Designing a minibinder against a Bacteroidaceae glycosyltransferase family 2 protein

Target sequence: MNKKLVSIIMPVYQAEKFLCDTINSVLAQTYSNWELILVDDGSTDSSGEICDTYARKDNRIKVVHQLNAGQASARNSGMDLAKGDYIGFLDNDDFYYPDTVRILVIFLTILKIYT

Starting binder: EVIPVEIDGYRLDVEFDKDFLIASATKDDGKPGFLAIPFDTDDSDTRLKIARVAADIQSKSKSLLEYFDPLLD

Computed backbone of the complex, before any changes:
Amino acid sequence: MNKKLVSIIMPVYQAEKFLCDTINSVLAQTYSNWELILVDDGSTDSSGEICDTYARKDNRIKVVHQLNAGQASARNSGMDLAKGDYIGFLDNDDFYYPDTVRILVIFLTILKIYT
Amino acid sequence: EVIPVEIDGYRLDVEFDKDFLIASATKDDGKPGFLAIPFDTDDSDTRLKIARVAADIQSKSKSLLEYFDPLLD
Repeated sequence: MNKKLVSIIMPVYQAEKFLCDTINSVLAQTYSNWELILVDDGSTDSSGEICDTYARKDNRIKVVHQLNAGQASARNSGMDLAKGDYIGFLDNDDFYYPDTVRILVIFLTILKIYT
Repeated sequence: EVIPVEIDGYRLDVEFDKDFLIASATKDDGKPGFLAIPFDTDDSDTRLKIARVAADIQSKSKSLLEYFDPLLD
């Protein structure tokens, strides 16, 4: 059975206080076949540095640094890089529960099979 | 537009948005997580079939999830 790739797109802007927890929630997922696309939208705090640090630790994490152009622009930049069968967006101050991605992959897979 | 399903403390919803089927999962009162796939149809028959599958998942959730969960690993 082919394992579906999930692209998670995270716009990042001035998020140094929350970003580690949010990225850690993705690292903690029980479903392992994901890529995380961090789009640093011109942060002036340590957010960009945090993104780069995580990308060095895990090759599923990719970072794009861009001049500040807003959340919609950052999401579009992430969409241009996404290679996943499924696409997700996670804001830099949210988090996933450990089974969130697994449950969603199962649900979408079931829905698609029966159509 | 929302087809509610509750499984293992997760509330699952499905929504149709132009070219995407969007699924969301919320645990208890937490923030939702979302995934989407391309879904290129505005055909009401297909939307009805998906709604029926979502309802069937709700009524049979444990057996269907247990079957598919191991296959995804």

All structures and binding outcomes here are computed predictions, not measurements.

Design 1. Problem: The reference, meaning the best binder so far, is the starting sequence. Its A25, in strand 3, packs against target L104, and A36, in strand 4, shares a backbone hydrogen bond with target I87. What is the predicted effect of A25->E/A36->V on binding? Solution: Negative. No reliable pose emerges. A charge beside a leucine may be costly, but either substitution could be responsible.

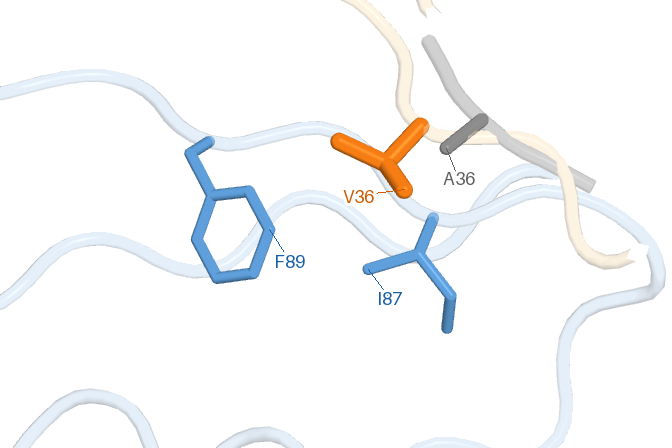
A36->V with target I87 and F89; in close-ups, old side chains are gray, new ones orange and target residues blue. The close-ups each come from a single predicted structure, whose polar contacts are dashed; the discussion ignores those that don't recur across predictions.

Design 2. Problem: Binder I50, in helix 1, rests against target T115. Rate I50->H as positive, negative or null for predicted affinity. Solution: Negative, most likely. The complex cannot be modelled with confidence. A polar ring may fit this spot less well than an aliphatic side chain.

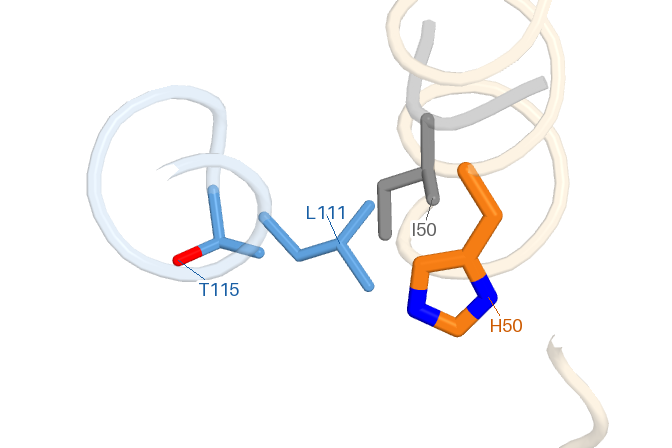
I50->H with target L111 and T115.

Design 3. Problem: Binder A36 pairs with the backbone of target I87, while D69, in helix 2, forms a salt bridge with target R102 and touches I106. Would A36->R/D69->E leave binding unaffected? Solution: No, predicted binding rises greatly, and this becomes the reference. R36 keeps the backbone bond and packs against target I87 and F89, while E69 makes no lasting contact. Arginine's long aliphatic stem plausibly covers hydrophobic surface beyond alanine's reach, though neither substitution is tested alone.

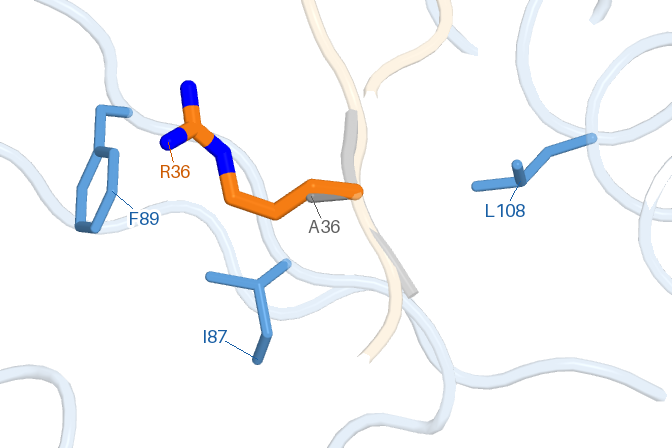
A36->R with target I87, F89 and L108.

Design 4. Problem: Binder Y10, in strand 2, lies against target D99 and I103. How does Y10->I affect predicted binding? Solution: Very negatively. No dependable pose is found. Tyrosine's broad ring and polar tip may suit this partly charged, partly hydrophobic patch better than isoleucine does.

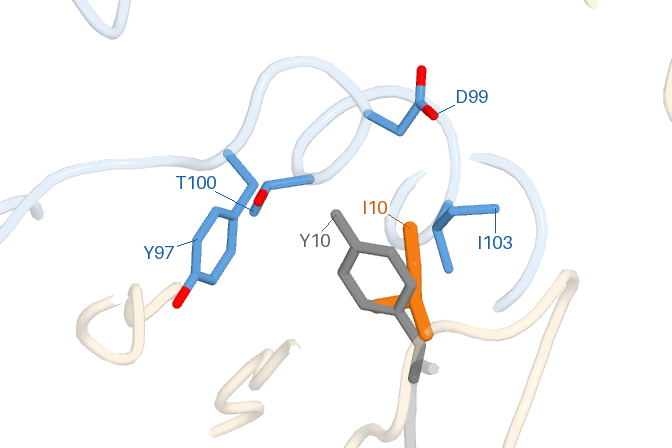
Y10->I with target Y97, D99, T100 and I103.

Design 5. Problem: Binder D13, in strand 2, only grazes target F107. Is D13->T positive, negative or null for predicted affinity? Solution: Positive, most likely, and it joins R36 and E69 in the reference. T13 also just grazes F107. Binder V5 gains packing on target F107 and D8 on I103, while binder L35 and F68 lose some contacts. Threonine favors strands and may steady the sheet, but its own contacts do not explain the gain.

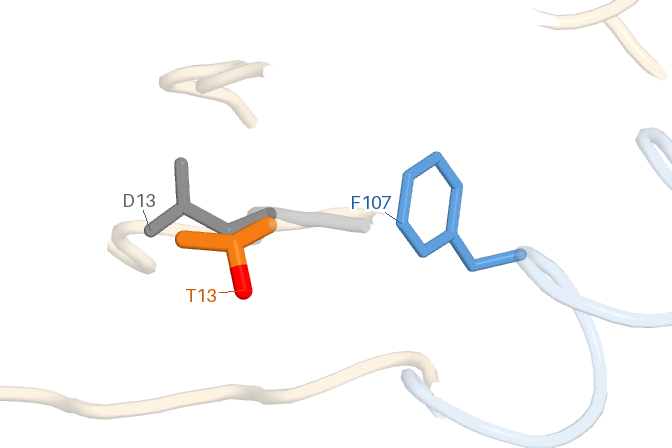
D13->T with target F107.

Design 6. Problem: Binder K49, in helix 1, brushes target Y114, and L65, in helix 2, brushes R102 and I106. Is it true that K49->R/L65->F leaves binding unchanged? Solution: No, predicted binding drops sharply. R49 hydrogen-bonds to the backbone of target Y114 and F65 packs against I106. These added contacts do not account for the loss, and neither substitution can be singled out.

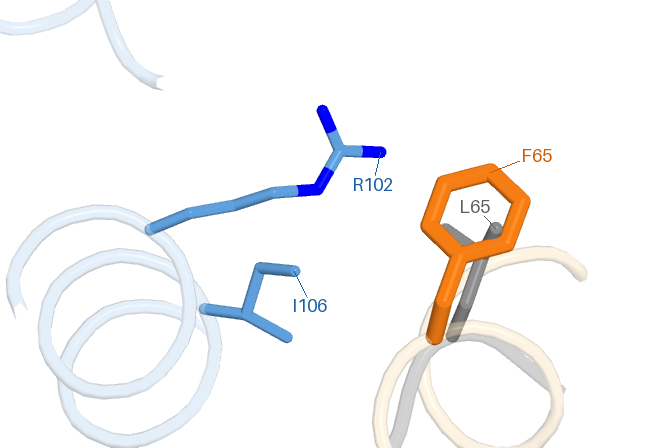
L65->F with target R102 and I106.

Design 7. Problem: Binder G30, in a loop, is in faint contact with target Y97, and I50 now packs against target L111. What does G30->R/I50->A do to predicted binding? Solution: The effect is strongly negative. R30 lies against target F95 and Y97 and hydrogen-bonds to Y97, while A50 hardly reaches L111 or T115. Lost hydrophobic packing or a less flexible loop could be the cause.

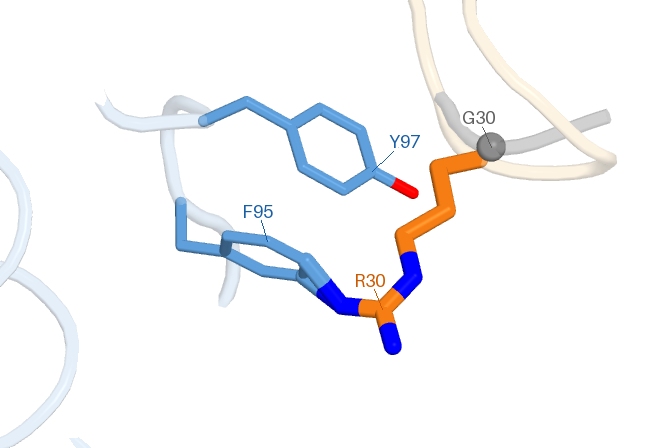
G30->R with target F95 and Y97.

Design 8. Problem: Binder G30 skims target Y97, and its loop neighbor K31 rests on target D94. How would you rate G30->F/K31->T for predicted affinity? Solution: Negative, most likely. F30 packs against target F95, T31 holds no steady contact, and binder V14 leaves target L111. Removing the lysine beside an aspartate may hurt, as may replacing glycine.

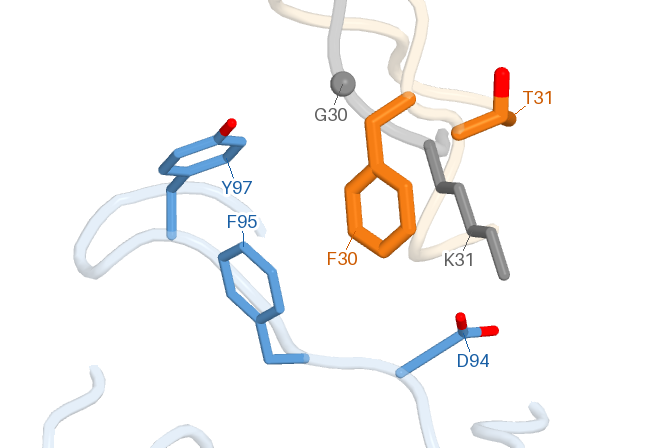
G30->F/K31->T with target D94, F95 and Y97.

Design 9. Problem: In binder helix 2, F68 packs against target M1, T109, I110 and I113, whereas L72 has no stable contact. Is binding indifferent to F68->Y/L72->F? Solution: No, it is predicted to fall steeply. Y68 retains only M1 and I110, although F72 reaches target V105, I106 and T109. Binder L64 also loses target I106. The two rings may shift how the helix sits, but their effects are not separated here.

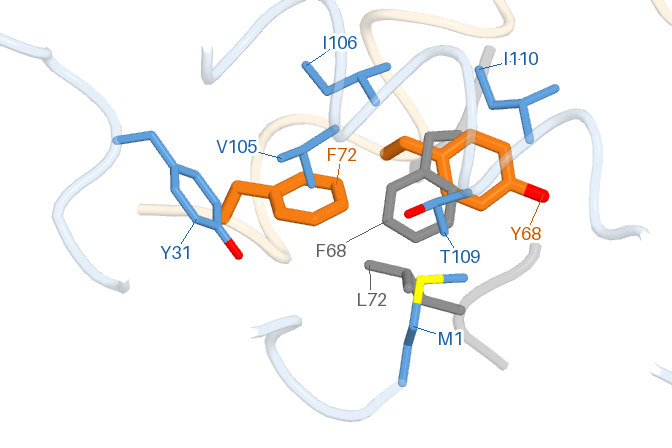
F68->Y/L72->F with target M1, Y31, V105, I106, T109 and I110, the old binder laid onto the new pose.

Design 10. Problem: Binder Y67, in helix 2, leans on target I110. What effect is Y67->E expected to have on binding? Solution: A large negative one. E67 makes no lasting contact, and binder I50 slips from target L111 to T115. A charged side chain is probably a poor replacement for a ring covering an isoleucine.

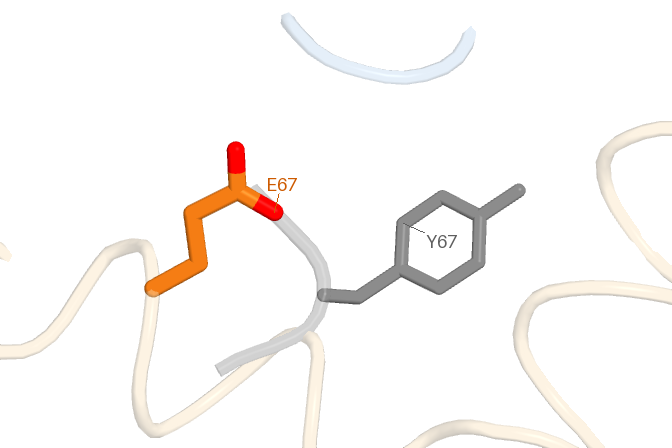
Y67->E, the old binder laid onto the new pose, with no target residue near enough to draw.

Design 11. Problem: Binder L64, in helix 2, nestles among target I103, I106, F107 and I110. Rate L64->V for predicted affinity. Solution: Strongly negative, most likely. V64 only brushes I110, and a salt bridge gained between binder E69 and target R102 does not compensate. Valine is probably too short to fill this hydrophobic patch, and it is less suited to a helix.

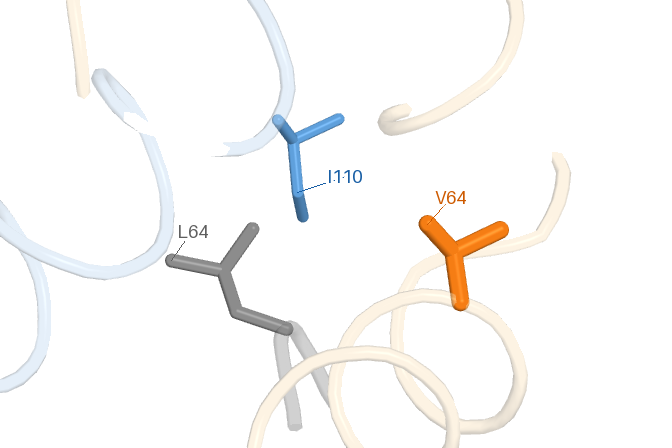
L64->V with target I110, the old binder laid onto the new pose.

Design 12. Problem: Binder G30 grazes target Y97, and L65 grazes target R102 and I106. Would binding stay the same with G30->R/L65->F? Solution: No, a large drop is predicted. R30 packs against target F95 and Y97, and F65 against I103, I106, F107 and I110. Those last four are the partners of binder L64, which loses I106. The ring may compete with its neighbor, though R30 could equally be responsible.

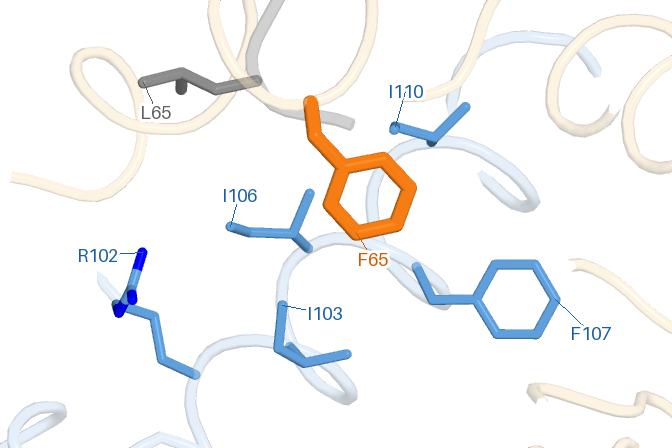
L65->F with target R102, I103, I106, F107 and I110.

Design 13. Problem: Binder I50 sits against target L111, and L71, in helix 2, against target I113. What is the modelled effect of I50->L/L71->I on binding? Solution: Strongly negative. L50 keeps L111 and adds T115, but I71 has no steady partner, and binder L64 loses target I106 and F107. Both substitutions preserve size and hydrophobicity, so side-chain shape seems to matter at one or both positions.

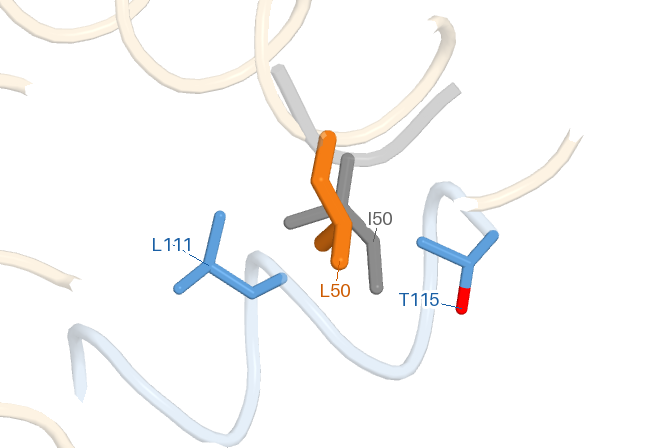
I50->L with target L111 and T115.

Design 14. Problem: Binder F68 covers target M1, T109, I110 and I113, and L71 also touches I113. Is F68->D/L71->F positive, negative or null for predicted affinity? Solution: Negative, most likely. D68 makes no stable contact, while F71 spreads over target T109, I110 and I113. Aspartate is a poor match for this largely nonpolar surface, and the new ring may partly stand in for the lost one.

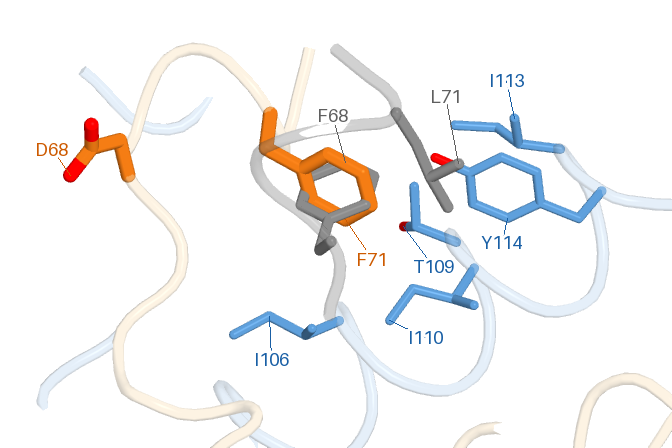
F68->D/L71->F with target I106, T109, I110, I113 and Y114, the old binder laid onto the new pose.

Design 15. Problem: Binder G30 makes only glancing contact with target Y97. Is it true that G30->R alone leaves binding unaffected? Solution: No, predicted binding falls sharply. R30 forms a salt bridge with target D94 and packs against F95 and Y97, but binder D8, F39 and I50 lose contacts. Every design replacing G30 fares worse, so the loop may need glycine's backbone freedom. This substitution could by itself explain designs 7 and 12, leaving the roles of I50->A and L65->F uncertain.

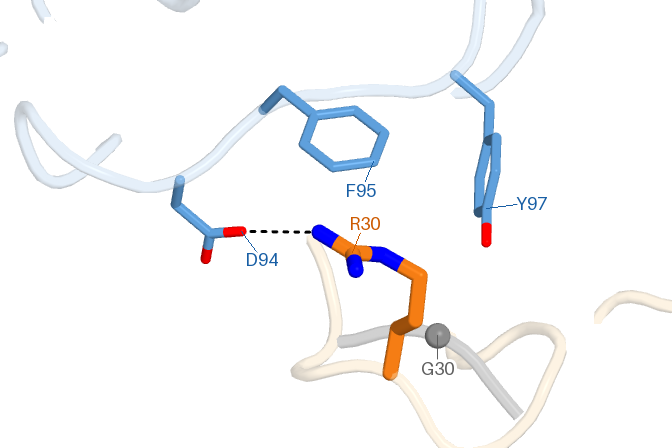
G30->R with target D94, F95 and Y97.

Design 16. Problem: Binder F68 lies against target M1, T109, I110 and I113. How does F68->Y alone affect predicted binding? Solution: Very negatively. Y68 keeps only I110 and I113, and binder L64 loses target I106. The site seems to prefer a wholly nonpolar side chain, in keeping with designs 9 and 14.

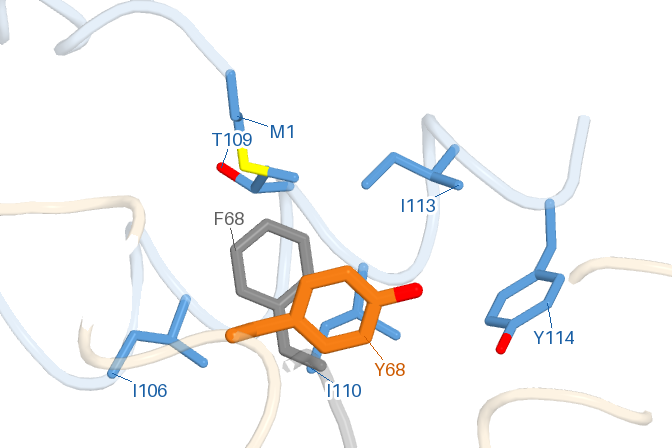
F68->Y with target M1, I106, T109, I110, I113 and Y114.

The best binder overall is design 5, carrying D13->T/A36->R/D69->E. It has a confidently modelled interface and is predicted to bind far better than the start.

Final binder: EVIPVEIDGYRLTVEFDKDFLIASATKDDGKPGFLRIPFDTDDSDTRLKIARVAADIQSKSKSLLEYFEPLLD

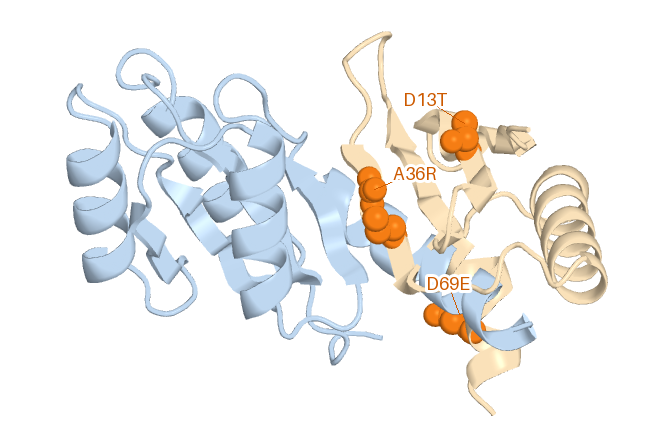
The final complex, with the target pale blue, the binder pale orange and side chains that differ from the start as orange spheres.

The predictions favor a binder that covers the hydrophobic residues of the target helix running from D99 to Y114. Binder V5, L12, V14, L21, A23, A25, L35 and I37 do this from the sheet, and I50, V53 and I57 from helix 1, all with nonpolar side chains. Strand 4 pairs with the backbone of target I87, where R36, introduced together with E69, adds packing on I87 and F89.

Substitutions tested alone give the clearest preferences: tyrosine at binder position 10 beside target D99 and I103, threonine over aspartate at 13, glycine at 30, and isoleucine over histidine at 50. Helix 2 does best with leucine at 64, reaching target I103, I106, F107 and I110, tyrosine at 67 against I110, and phenylalanine at 68 against M1, T109, I110 and I113.

The predictions argue against shortening these packing side chains, making them more polar, or putting a bulky residue at binder position 30. Extra contacts alone are a poor guide, since several designs gain hydrogen bonds or salt bridges and are still predicted to bind much worse.